Engineer: A leucine stands out on this target, in a loop between two cysteines. The protein is a 4Fe-4S ferredoxin iron-sulfur binding domain protein from Caldivirga.

The target sequence is MLINDEAKLIVNEYALTRCARCNFCESVCPTYIAFRRRVYGPRGRIWIIMFLSQGVKLSNDESTGLLTCLGCRACDLVCPAGIRIAEAIHDAKVLLVKAALK

The starting minibinder, 80 residues long, is PLIELMLKGAKSEEGMKEAIKYIKDNVSAEEAYKIMLEFSPAFHEQAMKDGVSDEEFTERIKRHADIHDALLDVALEKAN

Predicted structure:
Amino acid sequence: MLINDEAKLIVNEYALTRCARCNFCESVCPTYIAFRRRVYGPRGRIWIIMFLSQGVKLSNDESTGLLTCLGCRACDLVCPAGIRIAEAIHDAKVLLVKAALK
Amino acid sequence: PLIELMLKGAKSEEGMKEAIKYIKDNVSAEEAYKIMLEFSPAFHEQAMKDGVSDEEFTERIKRHADIHDALLDVALEKAN
């Protein structure tokens, strides 16, 4: 199965398209607070997963942004759409690493 | 041993420099990719266990990201 097909499964399983771009998750994300860059926050990481699902190649910054997620789940607590953001990001990190090792 | 070095490296500038040098000199692309998945959750657990202030947590996050960049650099040099 191609990497973009697996990323589509993540987008669908977690309903990532429900993201309303409200930015509440960024206000509680430790890596976003530290860097104030979109790729270090949960909203940016959701978009990175959507880009993967569309076959877009990630920049090094986007890869680092995705990989540096701490897994703390703080974003899940504040998301008004109820998206399980931390789990989606974890599955995407695993996908990225597995694809790179093959 | 590598995960312990990286966790220690997030705690100080000198430790970070030591971890980055070790990664560049000794770590293969395969090892770098595998440890990336373990590093960030382990880093978070250690910072919570240490009970760090918000300010210290921010500084540790910055060093953690620099260590990740070193891992990614090694990983990408070997990817063809």
């Amino acid at each position: 199965m191609l990497i973009n097909d697996e990323a589509k499964l993540i987008v669908n399983e977690y309903a990532l398209t429900r993201c309303a771009r409200c930015n509440f998750c960024e206000s509680v994300c430790p890596t976003y607070i530290a860097f104030r860059r979109r790729v270090y926050g949960p909203r940016g990481r959701i978009w990175i997963i959507m880009f993967l699902s569309q076959g877009v190649k990630l920049s090094n910054d986007e890869s680092t942004g995705l990989l540096t997620c701490l897994g703390c789940r703080a974003c899940d607590l504040v998301c008004p759409a109820g998206i399980r953001i931390a789990e989606a990001i974890h599955d995407a990190k695993v996908l990225l690493v597995k694809a790179a090792l093959k | 041993p590598l995960i312990e070095l990286m966790l220690k490296g997030a705690k100080s500038e000198e430790g970070m420099k030591e971890a980055i040098k070790y990664i560049k000199d000794n770590v293969s692309a395969e090892e770098a990719y595998k440890i990336m998945l373990e590093f960030s959750p382990a880093f978070h657990e250690q910072a919570m266990k240490d009970g760090v202030s918000d300010e210290e947590f921010t500084e540790r996050i910055k060093r953690h990201a620099d260590i990740h960049d070193a891992l990614l650099d090694v990983a990408l040099e070997k990817a063809n």

How do they meet?

Analyst: That leucine is target L70, surrounded by binder S40, F43, H44, F57 and I61. Binder helix 3 also covers target L67, K93, V94, V97, A100 and L101, while helix 4 meets target P30, T31, A34, F35, T64, L67 and T68. All structures and binding effects here are computed predictions, and none is a measurement.

Engineer: Trial 1 mutates the binder with E30→L, S40→W and H44→V. What happens?

Analyst: The set is predicted to be very harmful. No reliable binding mode remains. Binder S40 normally hydrogen-bonds to the backbone of target L67, and tryptophan may crowd that spot, though the three mutations are not separated.

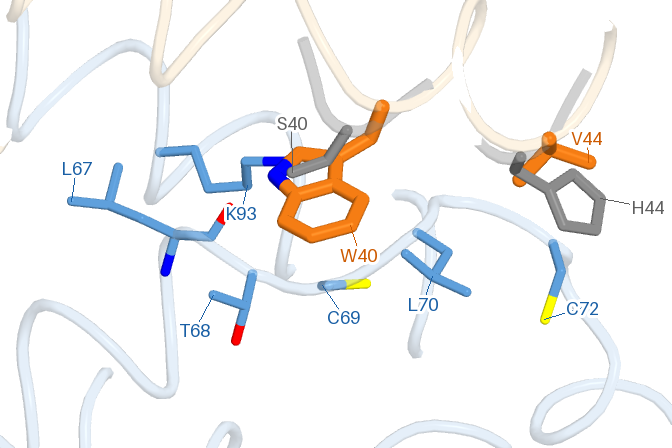
S40→W and H44→V are overlaid on the earlier pose near target L67, L70 and C72, with old side chains gray, new ones orange and target residues blue. These views use one predicted model apiece and draw its polar contacts as dashes; only those that persist from model to model count as bonds in the text.

Engineer: What about D69→E, in helix 4, for trial 2?

Analyst: The modelled interface improves, making this the incumbent. Binder D69 hydrogen-bonds to target T64, whereas the longer glutamate, with the same charge, only brushes target Y40 and T64. These contacts do not explain the gain.

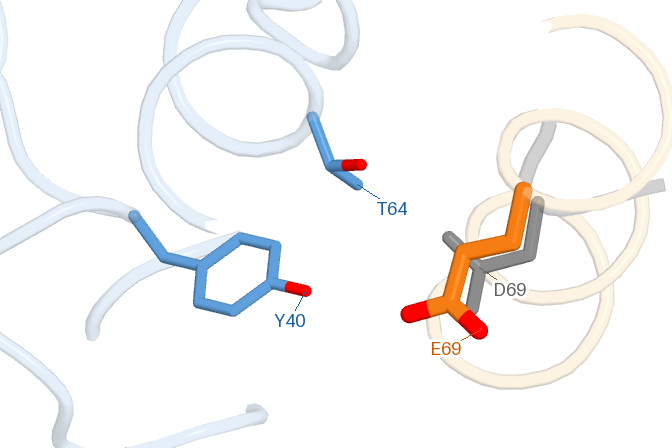
D69→E is shown with target Y40 and T64.

Engineer: Trial 3 combines M36→L, S40→A and H44→I.

Analyst: They are predicted to destabilize the complex severely, leaving its arrangement uncertain. Alanine is too small to cause crowding, but it lacks serine's hydroxyl and may forfeit the bond to target L67. The other mutations could disturb packing against target L67, L70 and C72.

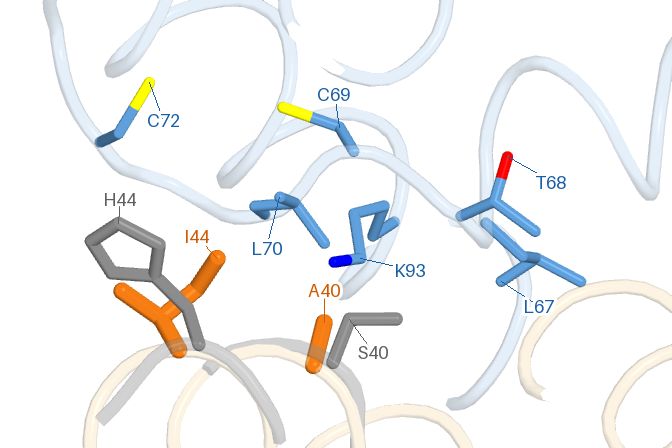
S40→A and H44→I are overlaid on the earlier pose beside target L67, L70 and C72.

Engineer: And H44→Y alone, in trial 4?

Analyst: It is predicted to be about neutral, so the incumbent stays. Tyrosine rests against target L70 and C72 as histidine does, suggesting that either ring suits this loop.

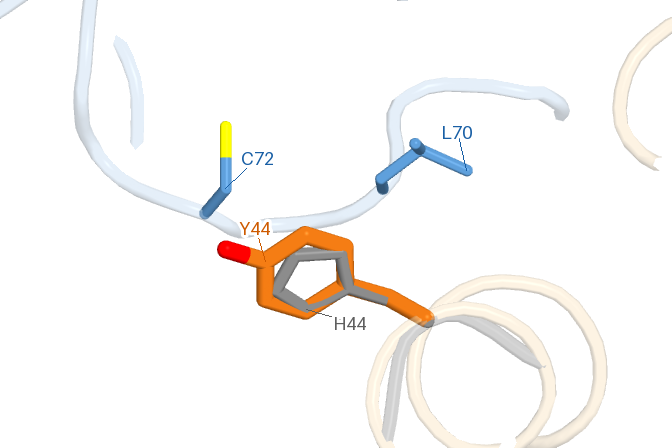
H44→Y appears beside target L70 and C72.

Engineer: Trial 5 introduces L37→R and S40→E in helix 3.

Analyst: The pair is predicted to be strongly deleterious, with no dependable placement of the binder. Binder L37 lies against target K93, V94 and V97, and binder S40 against target L70. Burying charges on this largely nonpolar surface is probably costly.

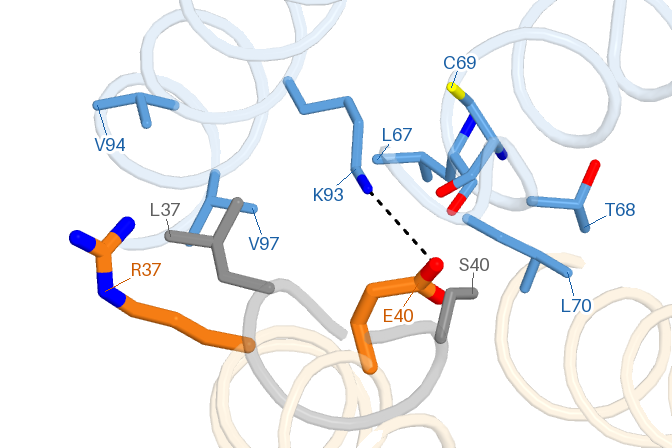
L37→R and S40→E are shown with target L67, L70, K93, V94 and V97.

Engineer: How does trial 6 fare with E30→Y, M36→Y, L37→Y and K78→Q?

Analyst: The modelled interface deteriorates sharply, and the new contacts cannot be trusted. Tyrosine rings may not fit where binder M36 meets target L67 and binder L37 meets the target valines, but no single mutation can be blamed.

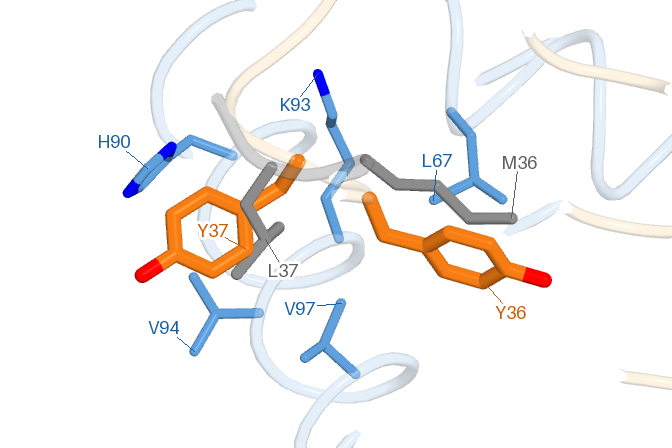
M36→Y and L37→Y appear near target L67, K93, V94 and V97.

Engineer: Trial 7 makes F57→L and I61→V in helix 4.

Analyst: This is predicted to be harmful. Leucine only grazes target P30, which the phenylalanine covers, while valine keeps isoleucine's partners, target P30, T31 and A34. Binder K62 gains target A34, but binder M36 loses target L67. The smaller side chains probably fill the space less well.

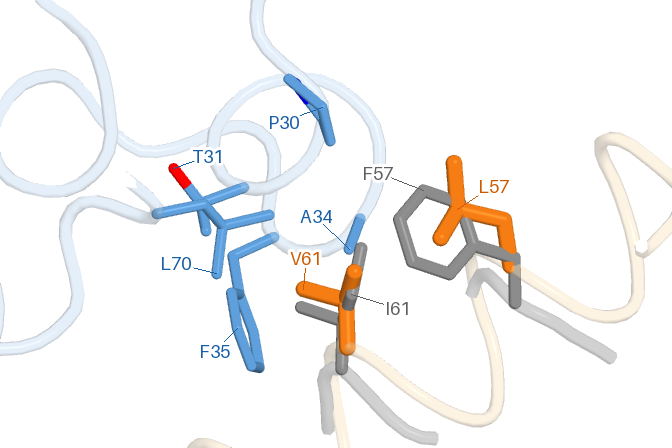
F57→L and I61→V are shown with target P30, T31 and A34.

Engineer: What comes of L37→I, K62→L and L72→Y in trial 8?

Analyst: They are predicted to destabilize the complex greatly, and no clear binding mode emerges. In the incumbent, binder K62 leans on target F35, and binder L72 skims target N60, S63, T64 and L67. Either site could be disturbed, or isoleucine's different branching may fit poorly against target V94 and V97.

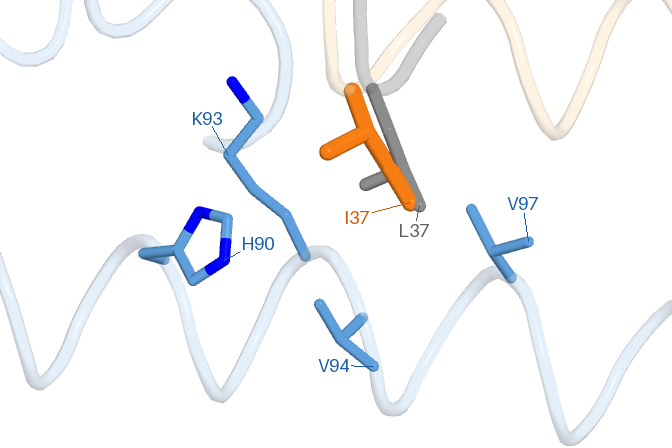
L37→I appears with target H90, K93, V94 and V97.

Engineer: Trial 9 pairs F57→I with I61→A.

Analyst: That is predicted to be highly deleterious, leaving the binder's position unresolved. Alanine removes most of the side chain covering target P30, T31 and A34. This cuts deeper than trial 7 and fares worse, consistent with an underfilled patch.

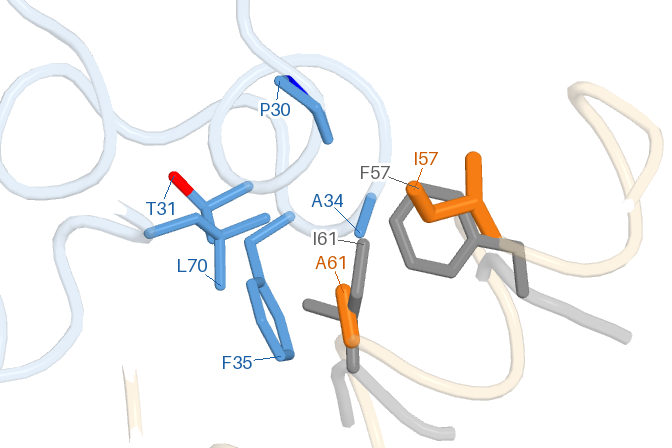
F57→I and I61→A are shown near target P30, T31 and A34.

Engineer: And trial 10, with P1→S and T58→N?

Analyst: These are predicted to be helpful, and both carry forward. Binder position 1 has no lasting target contact, and asparagine meets target A34 as threonine does. Binder I61 now also reaches target F35, which may reflect better seating of helix 4.

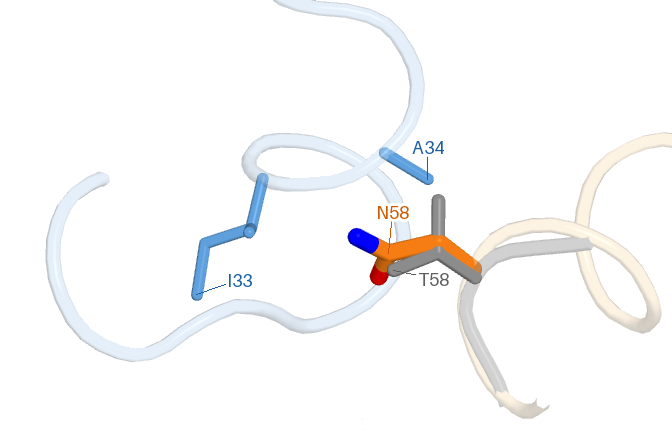
T58→N appears beside target I33 and A34.

Engineer: Trial 11 brings K34→E, F39→L, H44→Y and K78→R.

Analyst: Together they are predicted to stabilize the complex, so all join the incumbent. Binder Y44 retains target L70 and C72, binder E34 eases away from target L101, and binder L39 and R78 have no regular partner. Binder I61 loses target F35. The contacts offer no clear explanation, and H44→Y alone makes little difference in trial 4.

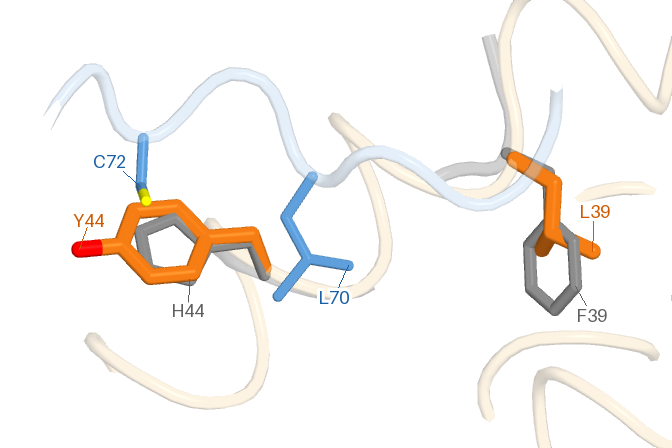
H44→Y and F39→L are shown with target L70 and C72.

Engineer: What do I61→F and R78→Y do in trial 12?

Analyst: They are predicted to be very harmful, with no credible arrangement of the complex. Binder R78 does not engage the target, so the likelier cause is a rigid ring too large for isoleucine's place against target P30, T31 and A34.

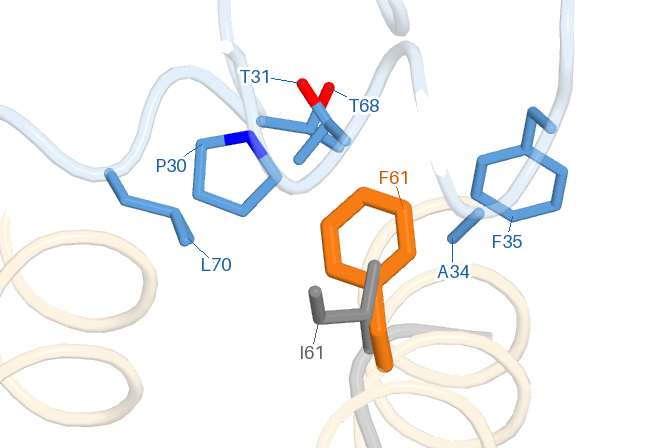
I61→F is overlaid on the earlier pose near target P30, T31, A34 and F35.

Engineer: Trial 13 has E30→Y, M36→W, N58→M and L72→K.

Analyst: The modelled interface deteriorates greatly, despite new contacts. Binder W36 keeps target L67 and adds V97, while binder M58 keeps target A34 and adds I33. Where leucine simply rests on target N60, binder K72 hydrogen-bonds to target N60, S63 and T64. Binder E69 also bonds to target N60 and T64, though binder Y30 scarcely reaches target L101. The contacts do not explain so large a loss.

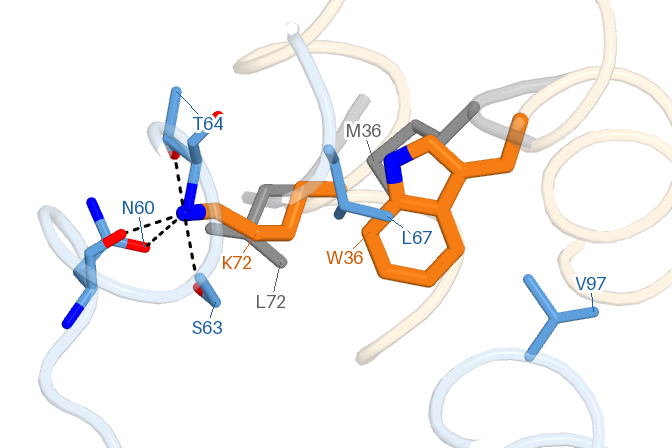
L72→K and M36→W appear with target N60, S63, T64, L67 and V97.

Engineer: And M36→I by itself, in trial 14?

Analyst: It is predicted to be severely deleterious. This mutation alone leaves the binder without a reliable placement. Flexible, unbranched methionine probably fits against target L67 in a way that branched or aromatic side chains cannot.

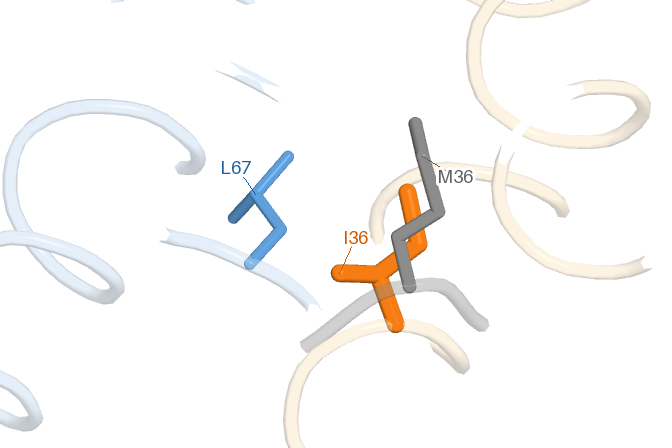
M36→I is shown beside target L67.

Engineer: Trial 15 combines Y33→F with M36→I.

Analyst: The pair is predicted to destabilize the complex heavily, again with no settled binding mode. Binder Y33 covers target V97, A100 and L101 in the incumbent. Since M36→I suffices for such a loss, this says little about the tyrosine's hydroxyl.

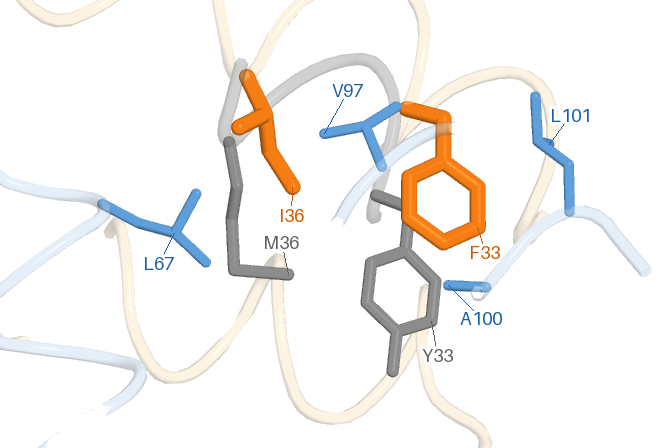
Y33→F and M36→I appear with target L67, V97, A100 and L101.

Engineer: How about I3→L, A47→S and D73→Q in trial 16?

Analyst: They are predicted to be beneficial and enter the incumbent. These positions, in helices 1, 3 and 4, make no persistent target contact before or after. Binder I61 regains target F35, so the effect may be indirect, through how the helices settle.

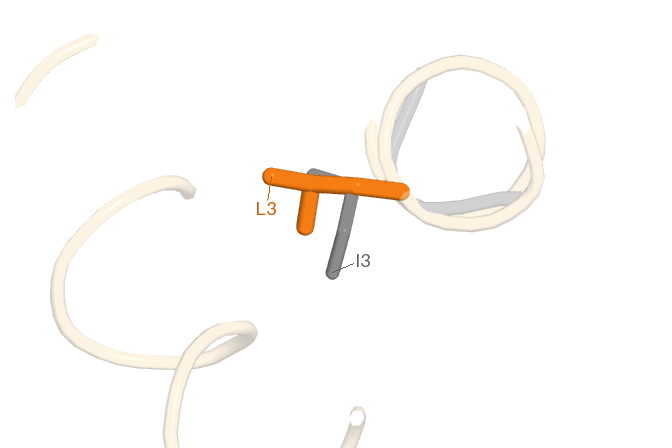
I3→L is shown with no target residue near enough to draw.

Engineer: Trial 17 makes Y33→N and S40→M.

Analyst: The modelled interface deteriorates drastically, and its geometry becomes uncertain. Asparagine probably cannot replace a ring against target V97, A100 and L101, while methionine lacks serine's hydroxyl for the backbone of target L67. Either could account for it.

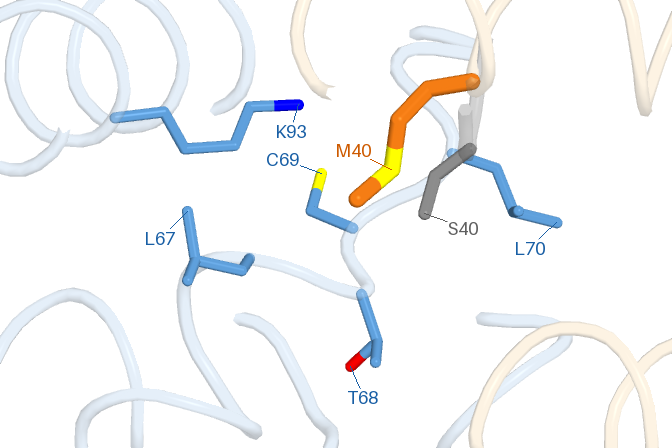
S40→M appears near target L67, T68 and L70.

Engineer: What follows from F57→W and N58→H in trial 18?

Analyst: They are predicted to be harmful, so the incumbent stands. Tryptophan keeps target P30 and adds L70, and histidine stays on target A34. The added bulk may fit awkwardly, but the contacts show no clear cause.

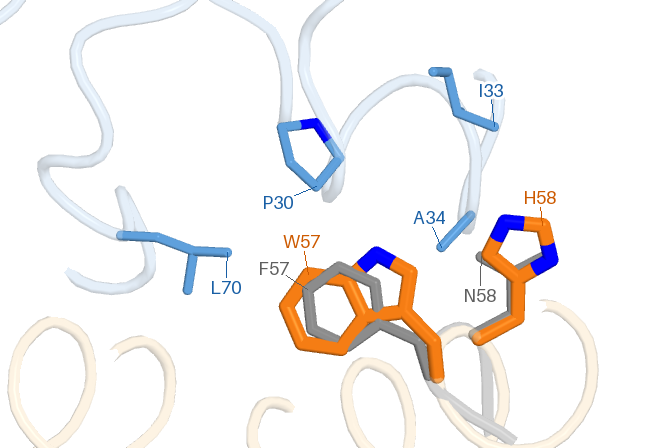
F57→W and N58→H are shown with target P30, I33, A34 and L70.

Engineer: Which design is best overall?

Analyst: The one from trial 16, whose modelled interface is confident and improves greatly on the start. It carries P1→S, I3→L, K34→E, F39→L, H44→Y, A47→S, T58→N, D69→E, D73→Q and K78→R.

Its sequence is SLLELMLKGAKSEEGMKEAIKYIKDNVSAEEAYEIMLELSPAFYEQSMKDGVSDEEFNERIKRHADIHEALLQVALERAN

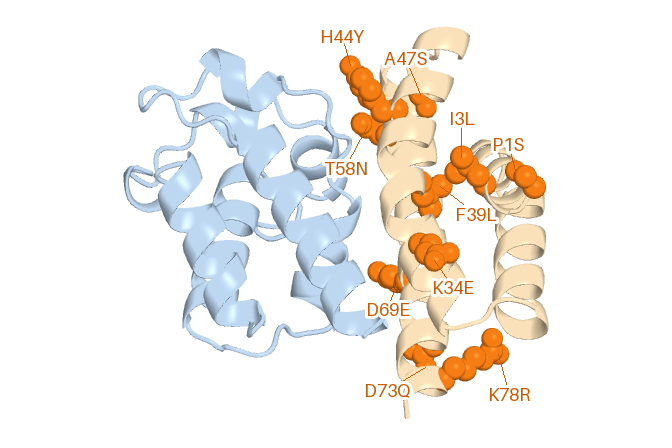
The final complex shows the target in pale blue and the binder in pale orange, with side chains that differ from the start as orange spheres.

Engineer: So what does this target want from a binder?

Analyst: On binder helix 3, the predictions favor flexible M36 against target L67, nonpolar L37 against target V94 and V97, and small, hydrogen-bonding S40 at the backbone of target L67. Rings flank them, with binder Y33 over target A100 and L101, and binder F43 and either Y44 or H44 at target L70. On helix 4, they favor phenylalanine at 57 against target P30 and medium-sized isoleucine at 61 against target P30, T31, A34 and F35.

The case for binder M36 is the most direct, since most other positions change only in combination. The predicted gains come with mutations around or away from this core. Within it, the predictions favor keeping each side chain's shape and avoiding new charges, much larger side chains and truncations.